# Refining a Three-Helix Minibinder Against a DUF1488 Domain

The target is a DUF1488 domain-containing protein from Sphingobium.

Target sequence: MVGNLEVRWDTADNMGWDLQIHVNDGQSLLLALIHRTLIEKAAPHVDGDTLAKATAIRDRVEAAIASAYENGRFASVYEAGSAFVMHRGLQITAADF

Starting binder sequence: NLNVKLSKKEVAQYMNRLVRRLVEEGLEEERLDEVVMAVLKEVEKRGEKPTERELALLFIEIAKRKDEEIARALERIYREIFEN

Predicted starting complex, target first:
Amino acid sequence: MVGNLEVRWDTADNMGWDLQIHVNDGQSLLLALIHRTLIEKAAPHVDGDTLAKATAIRDRVEAAIASAYENGRFASVYEAGSAFVMHRGLQITAADF
Amino acid sequence: NLNVKLSKKEVAQYMNRLVRRLVEEGLEEERLDEVVMAVLKEVEKRGEKPTERELALLFIEIAKRKDEEIARALERIYREIFEN
């Protein structure tokens, strides 16, 4: 856990364009979205899909999530459950890597 | 994926990607959220899976009724994606 963030890797899901991971900040459950190209650039020699690549560099991914959190890059994130829901989320940028 | 029908999960992902881009271009997130939730409610009401093009057009249609600035931005992006 970087800082007071718990990155829930068991929730990591390859959503096509983004990798989606739940993050607990001690108050609420956030959704982190990480565009697949950021992971591809960070793990260019790791075989596998986006999730496999991200897992191989998980310390770096967690640092990027913490960077976005500390820099206030919060955003609305939409999720499909039984109905559509809007969550508080994090948008990870290239600057965070 | 012009002909591919989007699951509910893929609809949510489309909205996440598009809203993020629009906020980066300077549109106010709270105004966007209102329009997006109206679109998502309509998708649920219709019960049919939309294609990406159909979803984009629905977003524009609803935005035109609620927020002309958002509608103009969506039309510009639509032209970039579907008319090039």
């Amino acid at each position: 856990m970087v800082g007071n963030l718990e990155v829930r890797w068991d929730t990591a899901d390859n959503m096509g364009w983004d990798l989606q991971i739940h993050v607990n900040d001690g108050q609420s459950l956030l959704l982190a979205l990480i565009h697949r190209t950021l992971i591809e650039k960070a793990a260019p020699h790791v075989d596998g899909d986006t999730l496999a690549k991200a897992t191989a560099i998980r310390d770096r991914v967690e640092a990027a999530i913490a960077s976005a959190y500390e820099n206030g890059r919060f955003a609305s994130v939409y999720e499909a459950g039984s109905a559509f829901v809007m969550h508080r989320g994090l948008q990870i940028t290239a600057a965070d890597f | 994926n012009l002909n591919v029908k989007l699951s509910k999960k893929e609809v949510a992902q489309y909205m996440n990607r598009l809203v993020r881009r629009l906020v980066e271009e300077g549109l106010e997130e709270e105004r966007l959220d209102e329009v997006v939730m109206a679109v998502l409610k309509e998708v649920e009401k219709r019960g049919e899976k939309p294609t990406e093009r159909e979803l984009a057009l629905l977003f524009i249609e609803i935005a035109k009724r609620k927020d002309e600035e958002i509608a103009r931005a969506l039309e510009r992006i639509y032209r970039e994606i579907f008319e090039n």

Every structure, contact and ranking described here is a computed prediction, and no laboratory binding measurement stands behind any of it.

## K9R + Q13W

The design K9R + Q13W ranks about the same as the reference, which at this point is the starting binder. Both positions lie on binder helix 1. Lys9 forms a salt bridge with target Asp13 and touches target Met15; Arg9 keeps the salt bridge but loses the Met15 contact. Gln13 touches only Met15, whereas Trp13 also reaches target Gly16 and Trp17 and hydrogen-bonds to the backbone of Met15. The added contacts at 13 may be offset by losses elsewhere, including the contact between binder Ala12 and target Tyr78. The reference stays unchanged.

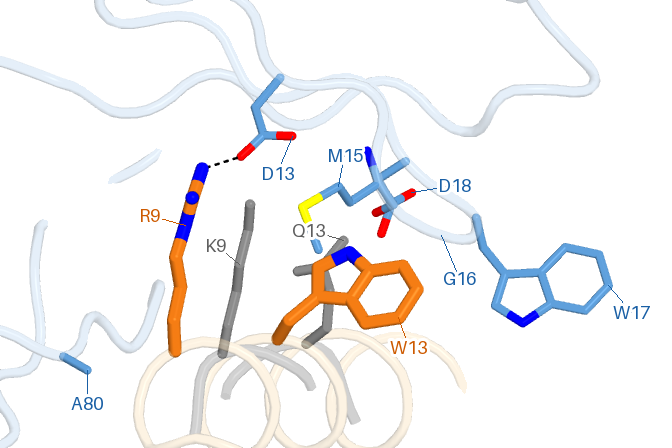
Close-up of K9R + Q13W, old side chains gray, new ones orange and target residues blue, including Asp13, Met15, Gly16 and Trp17. Here and below, any dashes link polar atoms that lie close in one sampled model; some don't hold up in repeat predictions, and the text doesn't count them.

## A12D

The single replacement A12D ranks far worse than the reference. Ala12 sits on helix 1, where its small side chain rests against target Tyr78, Glu79 and Phe84. The model cannot place Asp12 with any certainty, so there are no new contacts to read. A likely reason is charge: aspartate brings a negative group to a spot lined by two aromatic rings and the acidic Glu79. Ala12 is kept.

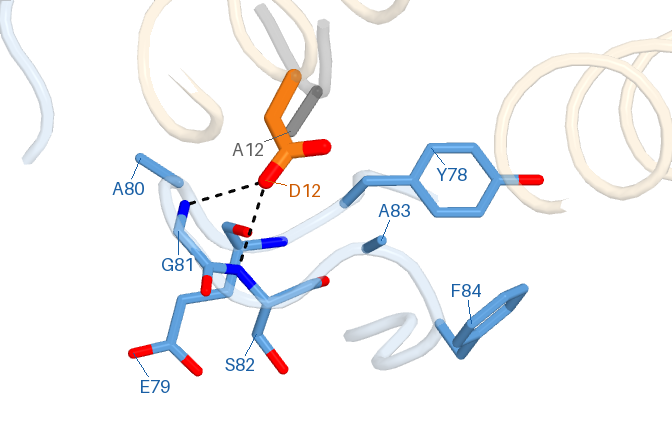
Close-up of A12D with target residues Tyr78, Glu79 and Phe84 among those drawn.

## V11Y

V11Y, again a lone replacement, underperforms the reference in silico by a large margin. Val11 is next to Ala12 on helix 1 and lies against target Phe84. Tyr11 has no reliably modelled position, so its contacts cannot be compared with valine's. Tyrosine is much bulkier than valine, and the space beside Phe84 may simply be too tight for it. The reference keeps Val11.

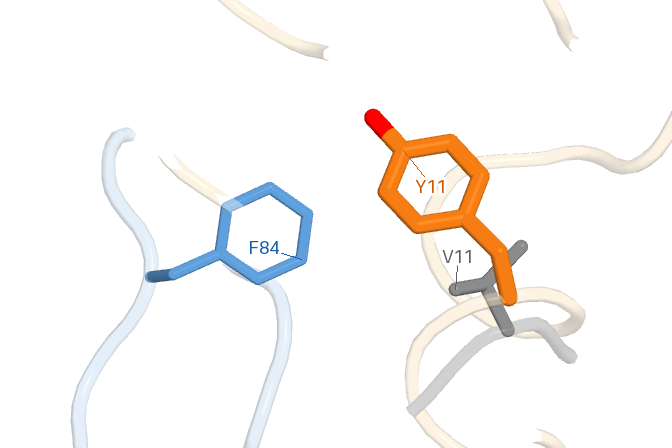
Close-up of V11Y beside target Phe84.

## V19A + V23R

The pair V19A + V23R ranks better than the reference. Both residues are in the second half of helix 1. Val19 rests on target Tyr78, and Ala19 makes only a faint contact there. Val23 has no steady partner on the target, while Arg23 lies against Ala75 and hydrogen-bonds to Gln91. The gain plausibly comes from a long, polar side chain reaching a polar partner that valine could not engage, though the two replacements are not tested apart. Both are carried forward into the new reference.

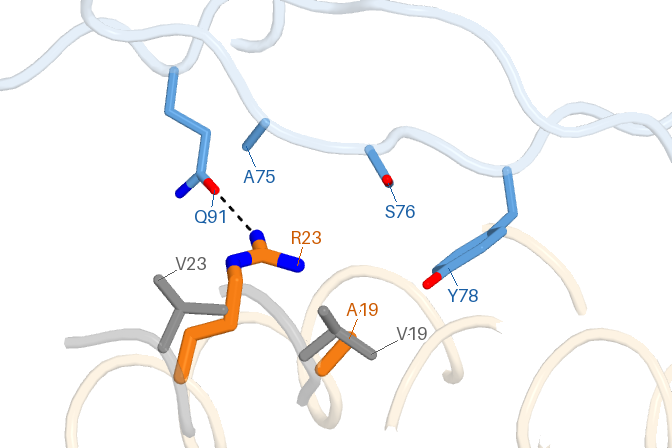
Close-up of V19A + V23R with target residues Ala75, Ser76, Tyr78 and Gln91.

## V11T + N16D

V11T + N16D ranks worse than the reference. Thr11 still touches target Phe84, as Val11 does. Asn16, farther along helix 1, contacts target Leu33, Val77 and Tyr78 and hydrogen-bonds to the backbone of Tyr78. Asp16 preserves that hydrogen bond and the contacts with Val77 and Tyr78 but gives up Leu33. One possible reason is that aspartate introduces a negative charge beside mostly nonpolar neighbors. Because the replacements come together, neither can be blamed alone, and neither is kept.

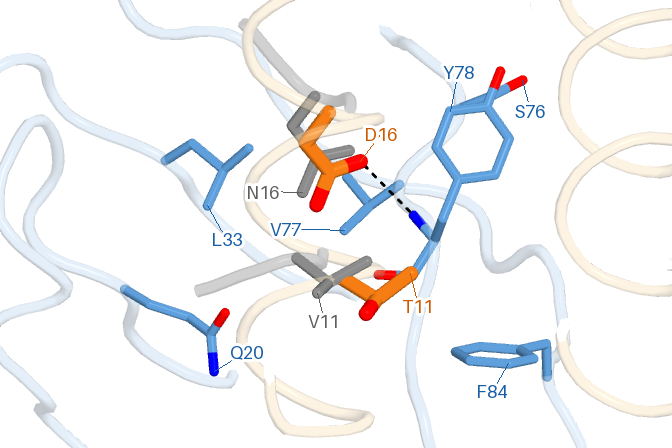
Close-up of V11T + N16D with target residues Leu33, Val77, Tyr78 and Phe84 among those drawn.

## R17V

R17V, tested alone, is predicted to improve binding. Position 17 is on helix 1, facing target Trp17, which happens to share its number. Arg17 lies against that tryptophan, and so does Val17, so the list of contacts hardly changes; the one other difference is a lost contact between binder Glu29 and target Ala75. The contacts therefore do not explain the gain, although a compact nonpolar side chain may suit the tryptophan's surface here. Val17 joins the reference.

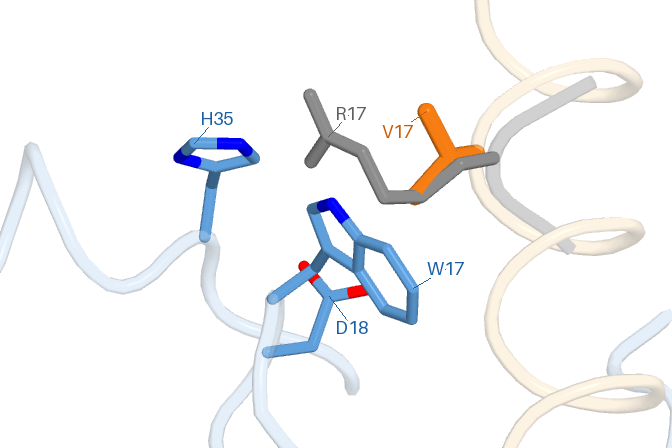
Close-up of R17V with target residues Trp17, Asp18 and His35.

## R23L + L40F

R23L + L40F ranks worse than the reference. Leu23 loses both the contact with target Ala75 and the hydrogen bond to Gln91 that Arg23 provides. On helix 2, Phe40 touches the same two target residues as Leu40, Tyr78 and Phe84. The loss of a polar partnership at 23 is a reasonable explanation, since leucine cannot hydrogen-bond through its side chain, but the larger ring at 40 may also contribute. Arg23 and Leu40 both stay.

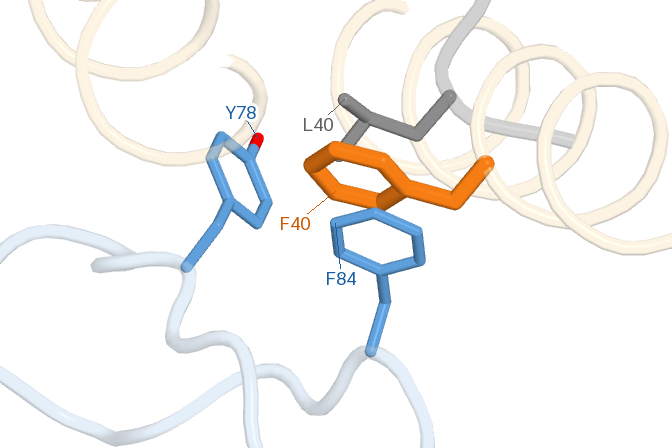
Close-up of L40F with target residues Tyr78 and Phe84.

## K8G + R23H

K8G + R23H also underperforms the reference in silico. Lys8, near the start of helix 1, contacts target Ala80 and Phe84 and hydrogen-bonds to the backbone of Gly81 and Ser82. Gly8 has no side chain to do this and leaves only a slight contact with Ala80 and Phe84. His23, like Leu23 before it, finds no steady partner on the target. The likely cause is the loss of two long, basic side chains, with their shares unresolved. The reference is unchanged.

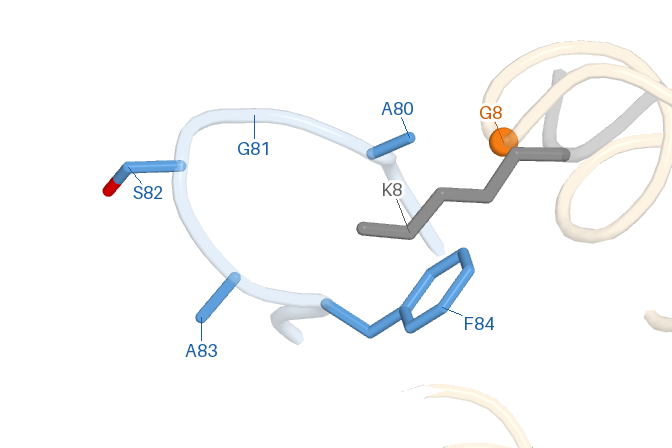
Close-up of K8G with target residues Ala80, Gly81, Ser82 and Phe84 among those drawn.

## R20D + E29V

R20D + E29V ranks far worse than the reference. Arg20, on helix 1, forms a salt bridge with target Asp18 and touches Gln91. Asp20 hydrogen-bonds to Gln91 but cannot pair with Asp18, as both are acidic. Glu29, at the start of helix 2, hydrogen-bonds to Ser76 through both its side chain and its backbone; Val29 has no steady contact. The large drop fits the loss of charged and polar pairings at both sites, though the design cannot divide it between them. Arg20 and Glu29 remain.

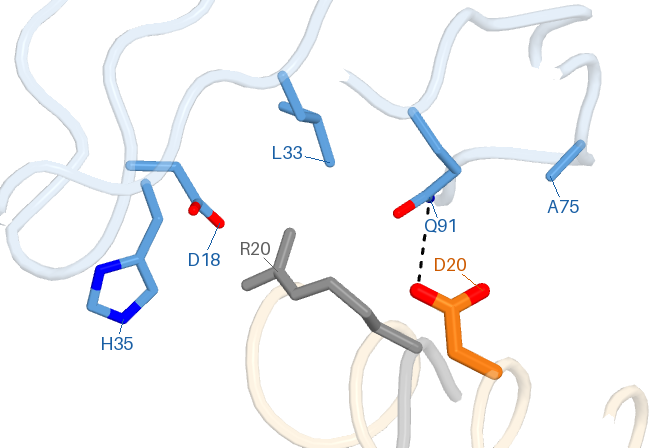
Close-up of R20D with target residues Asp18, Ala75 and Gln91 among those drawn.

## Q13Y + L32I

Q13Y + L32I ranks far better than the reference. Gln13 touches target Met15 and Trp17. Tyr13 contacts Met15, Gly16, Trp17 and Asp18, and hydrogen-bonds to Asp18 and to the backbone of Met15, Trp17 and Asp18. On helix 2, Ile32 brushes Tyr78 as lightly as Leu32 does. Tyrosine probably helps by combining an aromatic ring with a polar hydroxyl, but L32I is not tested separately. The gain comes even though Lys8 loses its backbone hydrogen bonds. Both replacements enter the reference.

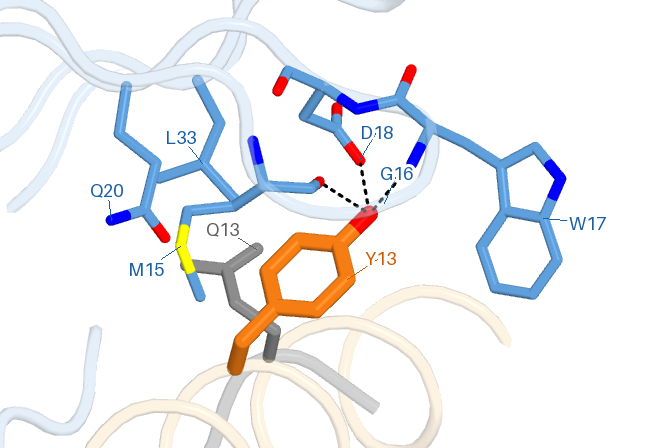
Close-up of Q13Y with target residues Met15, Gly16, Trp17 and Asp18 among those drawn.

## A12T + D33P

A12T + D33P ranks far worse than the reference. Thr12 touches more of the target than Ala12, adding Tyr78 and Ala80 to Glu79 and Phe84, so lost contact at 12 is not the explanation. Asp33, on helix 2, hydrogen-bonds to target Ser76 and Tyr78 and rests on Met86; Pro33 keeps only Met86. Proline is also poorly suited to the middle of a helix, which makes D33P a plausible source of the drop, though not a proven one. Ala12 and Asp33 are retained.

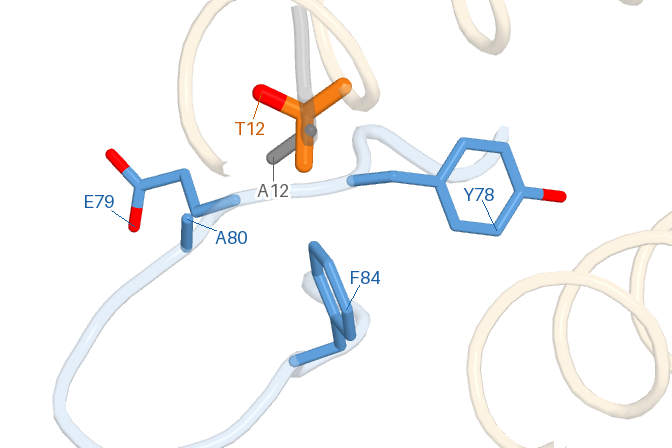
Close-up of A12T with target residues Tyr78, Glu79, Ala80 and Phe84.

## Y13E + Y14F

Y13E + Y14F is predicted to impair binding severely. Glu13 retains hydrogen bonds to the backbone of target Trp17 and Asp18, but loses the one to Met15 and the contact with Gly16. It also places its negative charge close to acidic Asp18, where repulsion is the likely problem. Phe14 still lies against Trp17, just as Tyr14 does, so its effect is unclear. Lys8 regains its backbone hydrogen bonds here, yet the ranking falls. Both tyrosines stay in the reference.

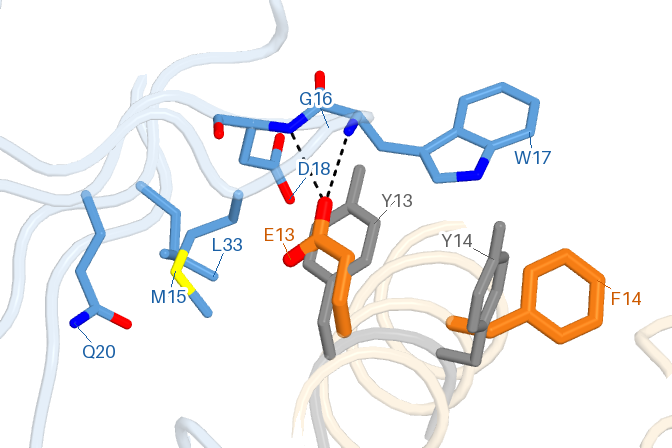
Close-up of Y13E + Y14F with target residues Met15, Gly16, Trp17 and Asp18 among those drawn.

## Y14A

Y14A on its own ranks far worse than the reference. Tyr14 lies on helix 1 against target Trp17, and Ala14 is too small to keep any steady contact there. Tyr13 also loses its hydrogen bond to the backbone of Asp18. Since nothing else is replaced, this design ties the drop directly to position 14, and the likeliest reason is the missing aromatic ring beside Trp17. Tyr14 is kept.

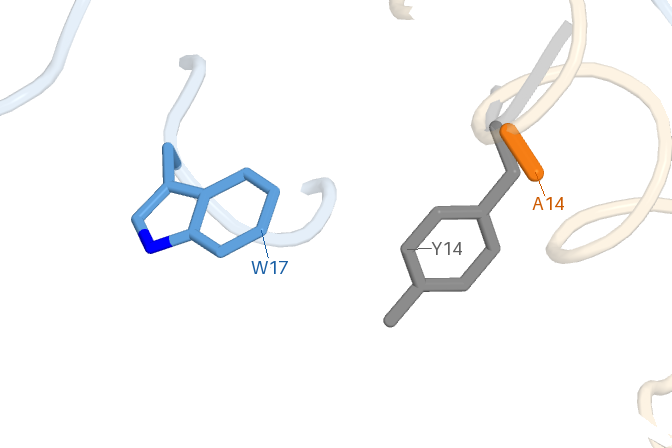
Close-up of Y14A beside target Trp17.

## K8L + L40F

K8L + L40F ranks worse than the reference. Leu8 touches target Phe84, as Lys8 does in this reference, and Phe40 again meets the same Tyr78 and Phe84 as Leu40. The direct contacts therefore give little explanation. The differences appear nearby: binder Met37 loses its contacts with target Tyr78 and Met86, perhaps because the bulkier ring at 40 disturbs its surroundings. Neither replacement is kept.

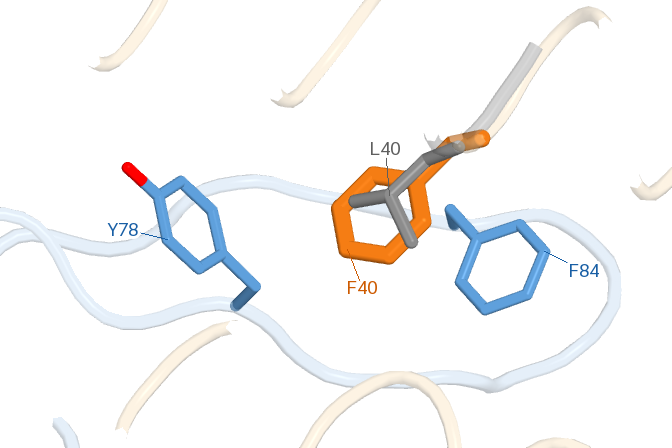
Close-up of L40F, here paired with K8L, with target residues Tyr78 and Phe84.

## N16R + L40F

N16R + L40F ranks far worse than the reference. Arg16 gains a hydrogen bond to target Gln20 and a contact with Leu33, but gives up Val77 and the hydrogen bond to the backbone of Tyr78. Phe40 repeats its now familiar contacts. A large, charged side chain probably fits poorly where the compact, neutral asparagine sat, although L40F may add to the loss. The reference keeps Asn16 and Leu40.

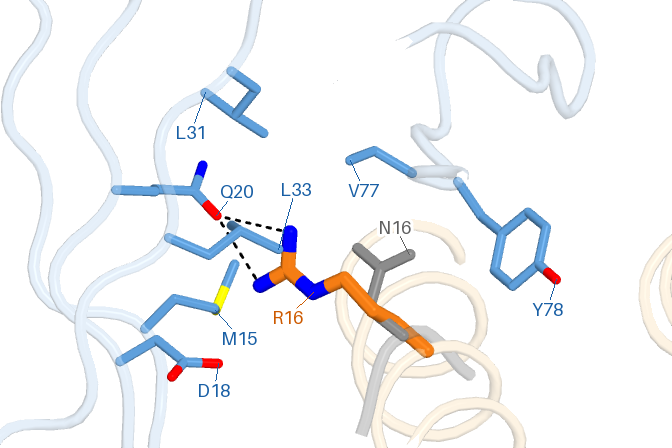
Close-up of N16R with target residues Gln20, Leu33, Val77 and Tyr78 among those drawn.

## V36A + E52R

V36A + E52R outperforms the reference in silico. On helix 2, Ala36 still touches target Tyr78, as Val36 does. Glu52, on helix 3, has no steady partner, while Arg52 lies against target Trp17. Lys8 also recovers its hydrogen bonds to the backbone of Gly81 and Ser82. The new contact from helix 3 is a plausible reason for the gain, but the pair is not separated. Both replacements are carried forward.

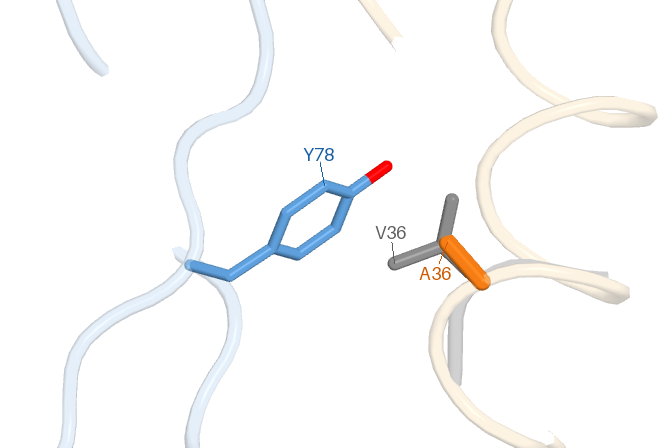
Close-up of V36A beside target Tyr78.

## The best design

This last reference is the best design overall, and it ranks far better than the starting binder. It carries V19A, V23R, R17V, Q13Y, L32I, V36A and E52R.

Final binder sequence: NLNVKLSKKEVAYYMNVLARRLREEGLEEERIDEVAMAVLKEVEKRGEKPTRRELALLFIEIAKRKDEEIARALERIYREIFEN

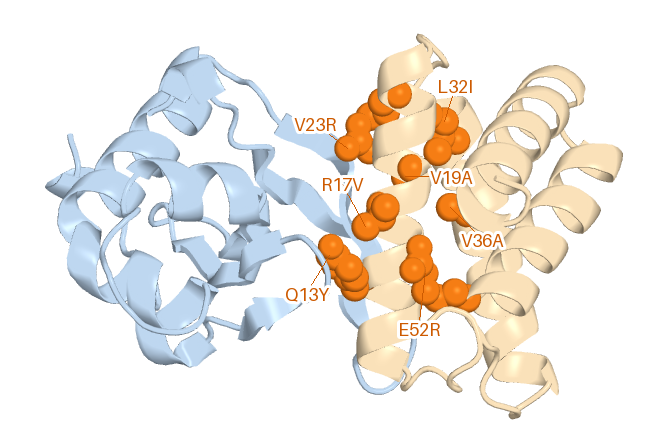
The whole final complex, with the target pale blue, the binder pale orange and the side chains that differ from the start shown as orange spheres.

## What this target wants from a binder

The predictions favor a helix 1 that presents aromatic side chains to the target's Met15–Asp18 stretch. Tyr14 is the clearest case, since alanine alone costs a great deal. At 13, tyrosine appears in a much improved design, tryptophan in a neutral one and glutamate in a very poor one, so an uncharged aromatic with a polar group looks best. Position 17 favors valine over arginine.

Around target Tyr78 and Phe84, the predictions favor small or modest side chains: alanine at 12, valine at 11 and asparagine at 16. Aspartate at 12 and tyrosine at 11 are each costly alone. Leucine at 40 is the safer choice, as phenylalanine appears only in designs that rank worse, though always with a partner.

Basic residues suit 20 and 23, near Asp18 and Gln91, and lysine remains preferable at 8, with the evidence at all three coming from paired replacements. Glu29 and Asp33 supply hydrogen bonds around Ser76, and are best left alone. Arg52 offers a promising extra contact with Trp17. Above all, avoid placing new acidic groups on helix 1, and do not judge a replacement by its number of contacts alone.